# Reading an antibody interface on a hexapeptide transferase family protein

An aspartate on a surface loop marked this site: three loops of the starting antibody converged on that one residue. It belonged to the target, a hexapeptide transferase family protein from Flavobacteriaceae. All structures and binding effects described here were computed rather than measured, and only experiments could confirm them.

Target sequence: MVIGVLFQKKVEILTGITLPYSTQIGEGLYIGHHSGIIVNANAVIGSNCNISQGVTIGVSGRGDQRGVPIIGNRVYIGVNAVIAGRITVGDAAVIAANSLVTRNVDSHTTVMGVPAVQVSDNDSRDYI

Starting antibody Fv: VH: QVQLQESGPGLVKPSQTLSLTCSFSGFSLTTRRYLVGWIRQPSGKGLEWLAYIDGDDEINYNPSLKSRLTISKDTSKNQVSLKITSVTAADTAVYFCARGRNTYFEYWGQGTLVTVSS VL: DIQMTQSTSSLSASVGDRVTITCRASQRINYRIAWYQQKPGKAVKLLIYYGISLASGVPSRFSGSGSGTDYTLTISSLQQEDFATYFCQQGFSTPWTFGQGTKLEIK

In silico complex, binder last:
Amino acid sequence: MVIGVLFQKKVEILTGITLPYSTQIGEGLYIGHHSGIIVNANAVIGSNCNISQGVTIGVSGRGDQRGVPIIGNRVYIGVNAVIAGRITVGDAAVIAANSLVTRNVDSHTTVMGVPAVQVSDNDSRDYI
Amino acid sequence: QVQLQESGPGLVKPSQTLSLTCSFSGFSLTTRRYLVGWIRQPSGKGLEWLAYIDGDDEINYNPSLKSRLTISKDTSKNQVSLKITSVTAADTAVYFCARGRNTYFEYWGQGTLVTVSS
Amino acid sequence: DIQMTQSTSSLSASVGDRVTITCRASQRINYRIAWYQQKPGKAVKLLIYYGISLASGVPSRFSGSGSGTDYTLTISSLQQEDFATYFCQQGFSTPWTFGQGTKLEIK
Repeated sequence: MVIGVLFQKKVEILTGITLPYSTQIGEGLYIGHHSGIIVNANAVIGSNCNISQGVTIGVSGRGDQRGVPIIGNRVYIGVNAVIAGRITVGDAAVIAANSLVTRNVDSHTTVMGVPAVQVSDNDSRDYI
Repeated sequence: QVQLQESGPGLVKPSQTLSLTCSFSGFSLTTRRYLVGWIRQPSGKGLEWLAYIDGDDEINYNPSLKSRLTISKDTSKNQVSLKITSVTAADTAVYFCARGRNTYFEYWGQGTLVTVSS
Repeated sequence: DIQMTQSTSSLSASVGDRVTITCRASQRINYRIAWYQQKPGKAVKLLIYYGISLASGVPSRFSGSGSGTDYTLTISSLQQEDFATYFCQQGFSTPWTFGQGTKLEIK
């Protein structure tokens, strides 16, 4: 445990990625640019996702409604996006850069903005 | 508002082809965001997924029935059709169509009973 | 094919009870589970998708939980209209498969 924590700290310094070893991550995670990525230990990330730099996947909410996101498969998460709370992000969704996602995201859609809203039915096919 | 309604023959003789139509409103089947699937339920039994077609014309069949199934859509009429060839008594069921997103079905029709009998 | 097992086929409860219905998948399904309510002669109703997300128009007394292979639908305070049959469905891989159903009956 102590050795694992020290190794994780060394990797965080070298890469700029905070991804706790206990985070559930599907196969095929792609990180094209790695600086400033922070993922809560309780978040779930599906297979074949693409996460850009500056992304935060974090806790939000109060009491029994407090939680962390469940991210589906083949999700693209743009630069500096924030995804927070007890929400789901559907498969093949696109999270546009600089978006604040605090509500469920439907599969095969693009969301954008602060707060993020659906802007199209374009999916992540071209980003994965 | 999203609505789906199944129509079918009610009674079909063994060895014939069962044809079903799903007529829907409140959405269009033009992108991969939505799919329309067929699910059946024999009397007193569980649900069995049969097939889906999405707005990008991607089709998937239950492998156990694939050789007998054909699904198609007519986007201009907002309809999806299912054909099941060479029916037997085992094909007697209530047939549902439903709109889904990727892996789950949000809105279901009322179902239509199809009986296969001589 | 992924088998979905609802170990309880029938469950008796009273109005106001907390009711729990479980579903076990034959392999890990990573929250790709939906819960449906079926009443005789009525359209099937989606309750929960992606394991935890409440479908539009569904009362907040319904909730989903679980992980890996074991998932649960909970009704926090049972109402008269909740007596029905409940199905789970995995969406992890085709063929999409359903549990055999749990009939919730008046005690």

Antibody residues carry the prefix HC (heavy chain) or LC (light chain), while unprefixed residues, such as that aspartate, D91, belong to the target. Numbering is sequential along each chain and follows no antibody scheme. Each mutant was built from and compared with the working design, the best one up to that point.

## 1. LC R32->Y + LC S53->A

LC R32, in CDR-L1, formed a salt bridge with D91 and a hydrogen bond with N73. LC S53, in CDR-L2, hydrogen-bonded to T88. Replacing both was expected to hurt binding badly, so the starting design stayed. The mutant could not be placed reliably on the target. Lost polar contacts were a plausible cause, but the paired change could not show which replacement mattered.

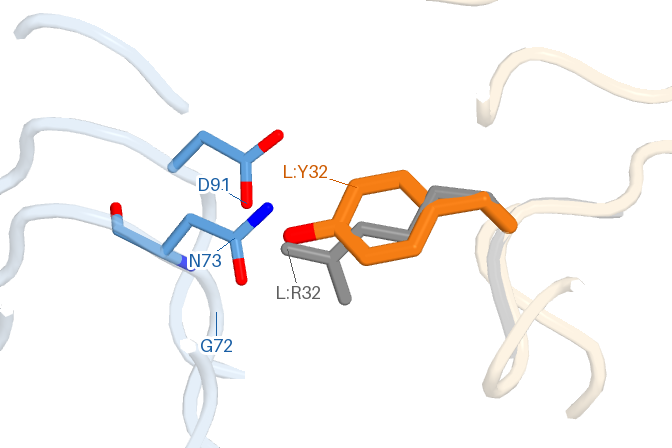
LC R32->Y laid onto the earlier design's pose, with the old side chain gray, the new one orange, and target G72, N73 and D91 blue. Throughout, dashed lines are the polar contacts of just the one model drawn; the discussion ignores those that don't recur across predictions.

## 2. HC R33->W + HC N102->S

In CDR-H1, HC R33 made salt bridges with D106 and D121 and lay against T109. HC N102, in CDR-H3, hydrogen-bonded to D91. This pair was expected to hurt severely and was dropped. Its contacts were uncertain. Tryptophan put an uncharged, bulky ring where two aspartates had met a cation, a possible cost that could not be separated from the serine's effect.

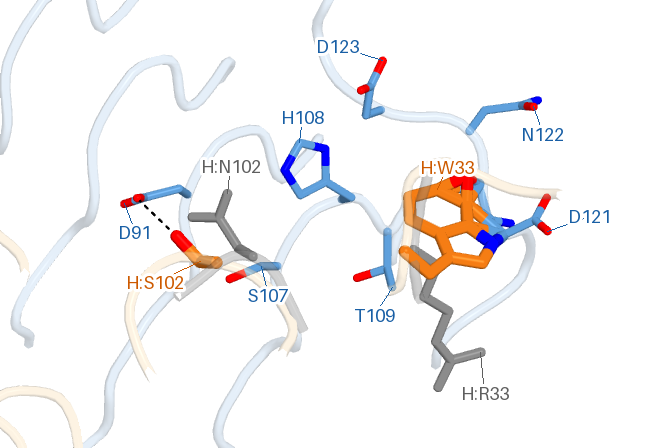
HC R33->W + HC N102->S, with target residues including D91, T109 and D121.

## 3. HC R32->Y

HC R32, in CDR-H1, sat close to R125, another positive charge. Tyrosine here was expected to hurt a great deal, and the arginine stayed. No dependable model of the complex emerged. The starting contacts did not explain the result, since removing a repulsion would ordinarily be favorable.

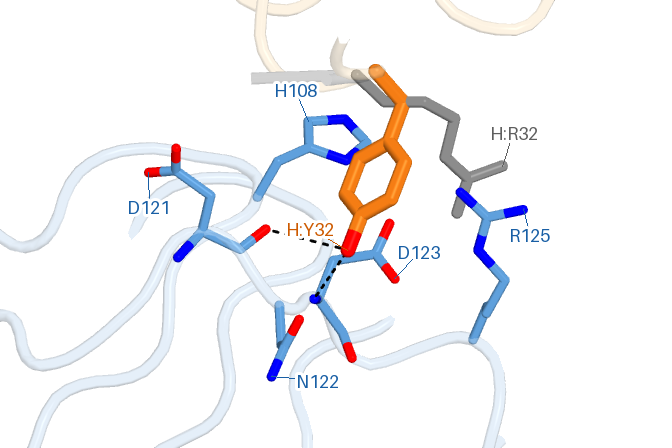
HC R32->Y near target H108, D123 and R125.

## 4. HC R32->H

The same neighbor of R125 became histidine, which is smaller and mostly neutral. It was expected to hurt, though less than tyrosine, and was set aside. Its binding geometry was also unresolved. With both rings faring worse, arginine's reach or charge may have offered something, perhaps attraction to nearby D123.

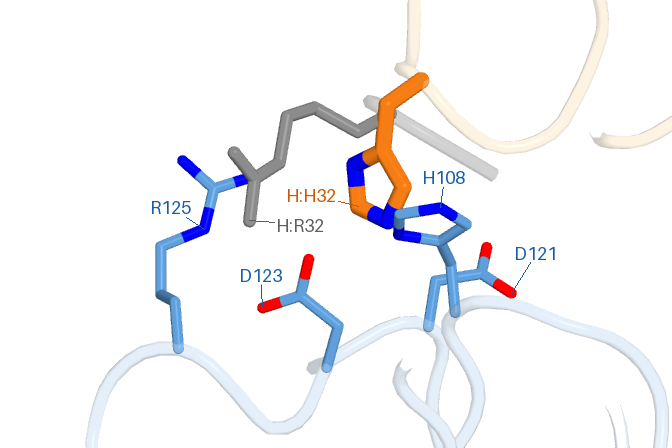
HC R32->H with target H108, D121, D123 and R125.

## 5. LC Y31->Q

The ring of LC Y31, in CDR-L1, rested against V44 and I70. Glutamine was expected to hurt sharply, so tyrosine was retained. Although the new contacts could not be established, a flexible polar amide would probably cover these two hydrophobic side chains less well than a broad aromatic face.

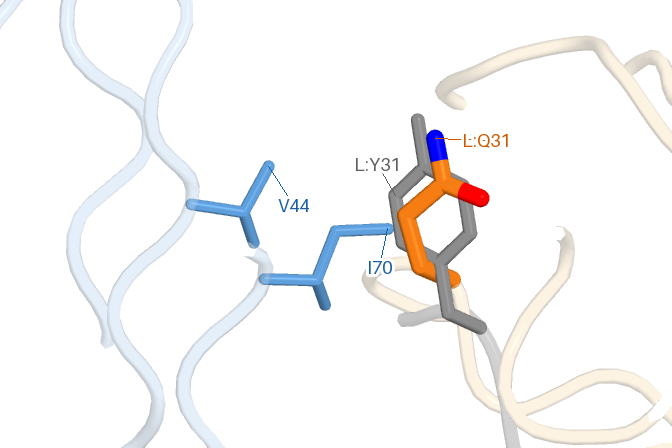
LC Y31->Q beside target V44 and I70.

## 6. HC N102->D

HC N102 touched D91 and hydrogen-bonded to it. The change to aspartate was expected to hurt and was not kept. The model gave no trustworthy placement, but chemistry suggested a reason: aspartate preserves asparagine's shape while exchanging a hydrogen-bond donor for a negative charge, here beside another carboxylate.

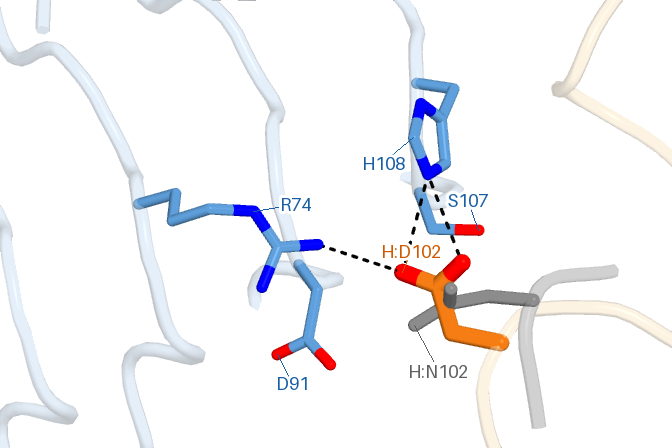
HC N102->D with target R74, D91, S107 and H108.

## 7. LC S53->Q

LC S53 reached T88 through a hydrogen bond. Lengthening it to glutamine was expected to hurt greatly, and the working design stood. How this mutant would sit remained unclear. Glutamine can also form hydrogen bonds, so its extra length may have been the difficulty at a spacing suited to serine.

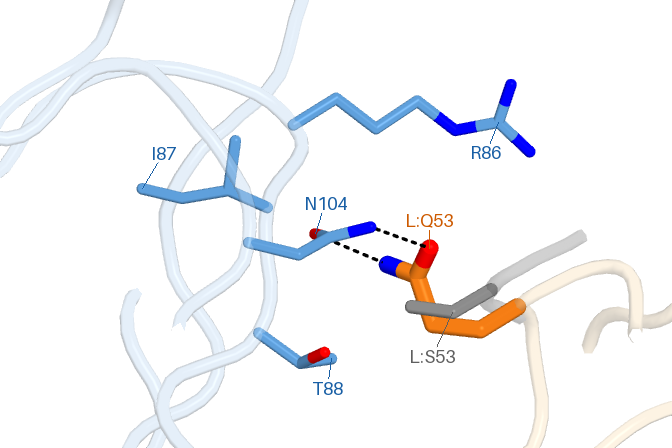
LC S53->Q near target R86, I87, T88 and N104.

## 8. LC R32->Y

LC R32, the partner of D91 and N73, was now replaced alone. Tyrosine was expected to hurt heavily and was rejected, again without a reliable bound structure. This replacement was therefore sufficient for a large loss, probably because it removed the charge pairing with D91. The separate effect of LC S53->A in mutant 1 remained unknown.

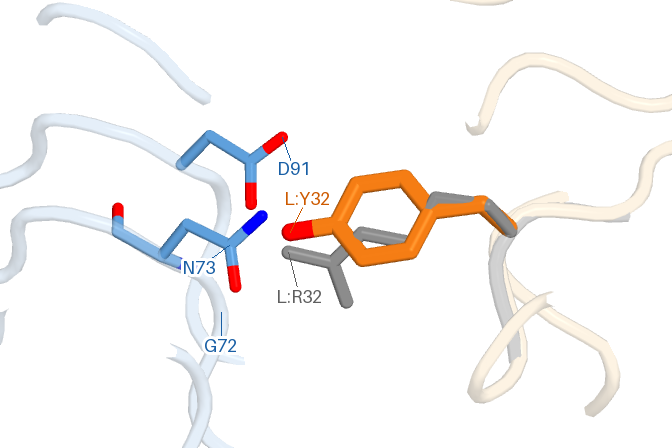
LC R32->Y laid onto the earlier design's pose, with target G72, N73 and D91.

## 9. HC R33->K + LC Y49->L

HC R33 bridged D106 and D121 and touched T109, while the framework residue LC Y49 hydrogen-bonded to N104. Together these replacements were expected to help, and both entered the working design.

HC K33 kept the salt bridge to D121 and lay against H108, whereas LC L49 had no consistent target contact. Elsewhere, HC N102 gained a hydrogen bond to S107 and LC R32 lost its bond to N73. Keeping the positive charge on a slimmer side chain may have let the interface settle differently, but neither replacement could be credited alone.

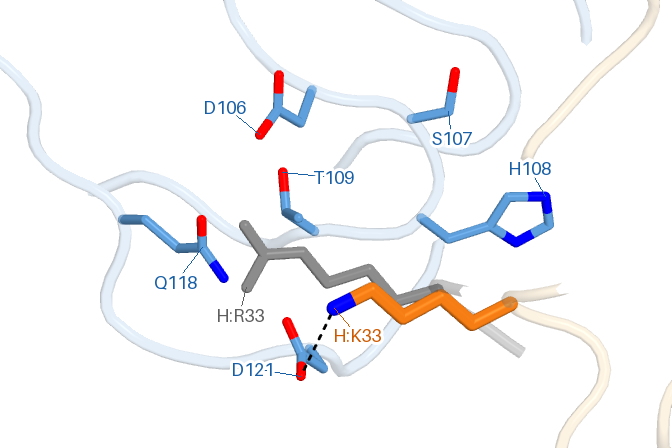
HC R33->K with target residues including D106, H108, T109 and D121.

## 10. HC R32->D + LC R32->D

In the new working design, HC R32 formed a salt bridge with D123 and leaned against R125 despite their shared charge. LC R32 still paired with D91. Reversing both charges was expected to hurt badly, so both arginines remained. No credible arrangement was predicted. Each aspartate would have faced an acidic target residue, making repulsion likely, although their individual shares were unknown.

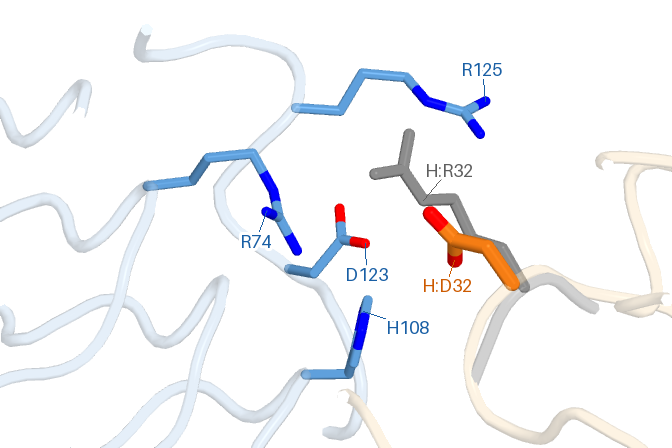
HC R32->D laid onto the earlier design's pose, with target R74, H108, D123 and R125.

## 11. LC N30->L

LC N30, in CDR-L1, only grazed V44. Leucine was expected to help and was carried forward. It settled against both V44 and Q24. Similar in size to asparagine but nonpolar, it probably extended the hydrophobic contact already made by its neighbor LC Y31.

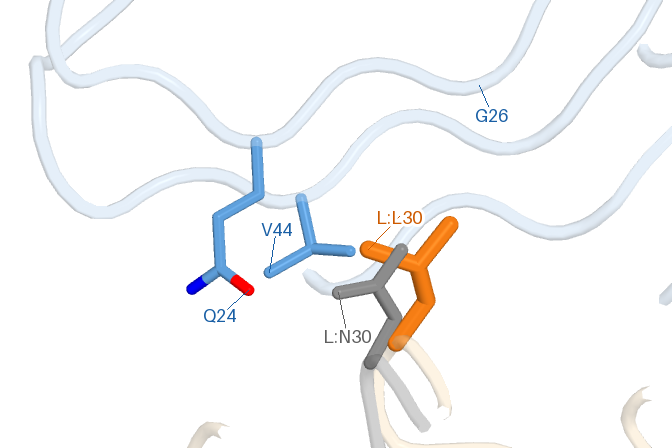
LC N30->L beside target Q24, G26 and V44.

## 12. LC I52->M

LC I52, in CDR-L2, nestled among I70, R86 and T88. The switch to methionine was expected to hurt, and isoleucine stayed. Methionine kept all those neighbors and added I87, so the contacts alone did not explain the loss. Its flexible, unbranched chain may have fitted less snugly or cost more to hold still.

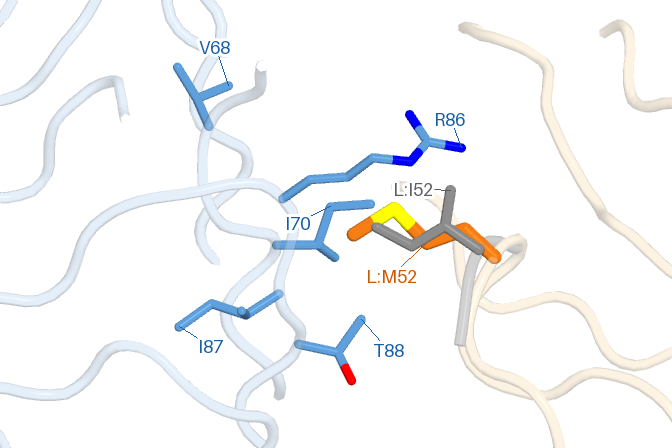
LC I52->M with target V68, I70, R86, I87 and T88.

## 13. HC N102->S

By this stage, the hydrogen bond from HC N102 went to S107. Serine was expected to help, and it joined the working design. HC S102 touched D91 and hydrogen-bonded to it instead. A short, neutral donor seemed to suit this carboxylate, consistent with the poorer showing of aspartate.

The same replacement had been part of mutant 2. That cast suspicion on HC R33->W for the earlier loss, although the surrounding sequence had since changed.

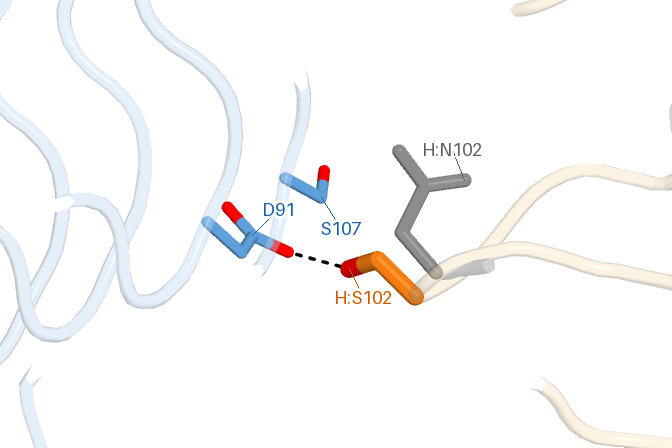
HC N102->S with target D91 and S107.

## 14. LC I52->A

LC I52, still against I70, R86 and T88, was trimmed to alanine. This was expected to hurt severely and was discarded. LC A52 only brushed I70. HC R32 also lost contact with H108, and LC L30 with V44, although HC R101 gained a backbone hydrogen bond to H108. Taken with the methionine result, this suggested that both the bulk and the shape of isoleucine helped seat the antibody.

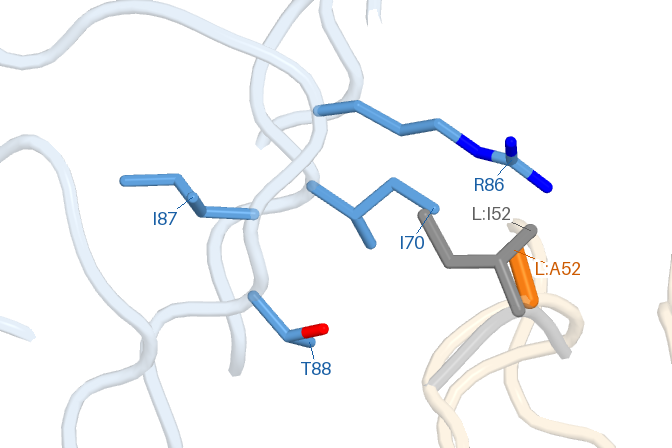
LC I52->A near target I70, R86, I87 and T88.

## The resulting design and what the target favored

Mutant 13 was the best overall, carrying HC R33->K + HC N102->S + LC N30->L + LC Y49->L. Relative to the start, these replacements were expected to help greatly, though confidence in the modelled interface was only moderate.

Final sequence: VH: QVQLQESGPGLVKPSQTLSLTCSFSGFSLTTRKYLVGWIRQPSGKGLEWLAYIDGDDEINYNPSLKSRLTISKDTSKNQVSLKITSVTAADTAVYFCARGRSTYFEYWGQGTLVTVSS VL: DIQMTQSTSSLSASVGDRVTITCRASQRILYRIAWYQQKPGKAVKLLILYGISLASGVPSRFSGSGSGTDYTLTISSLQQEDFATYFCQQGFSTPWTFGQGTKLEIK

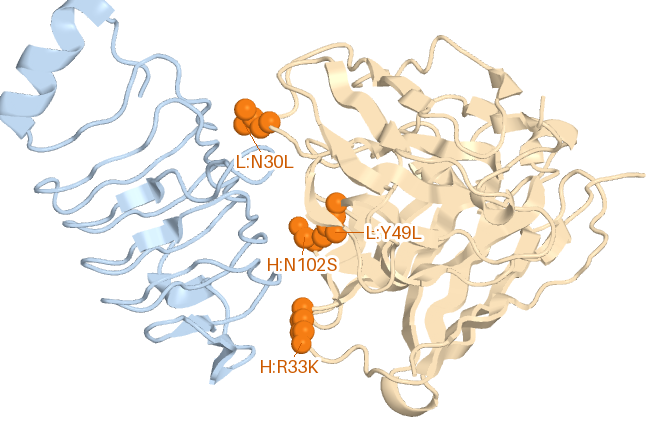
The whole final complex, with the target pale blue, the antibody pale orange, and side chains that differ from the start as orange spheres.

The predictions favored positive side chains opposite the target's aspartates: LC R32 at D91, HC R32 at D123 and HC K33 at D121. Around D91 they also favored a small neutral donor, HC S102. Other modelled contacts were never tested by replacement, including HC R101 with D106, HC D56 with R125, LC Y50 with D91 and S107, and a backbone hydrogen bond between LC G64 and R86.

Over V44 and I70, the predictions favored well-fitted hydrophobic groups: leucine at LC 30, an aromatic ring at LC 31 and branched isoleucine at LC 52, with a short serine at LC 53 to meet T88. They argued against acidic residues facing the aspartates, rings in place of HC R32 or LC R32, glutamine at LC 31 or LC 53, and either a longer or a much smaller side chain at LC 52.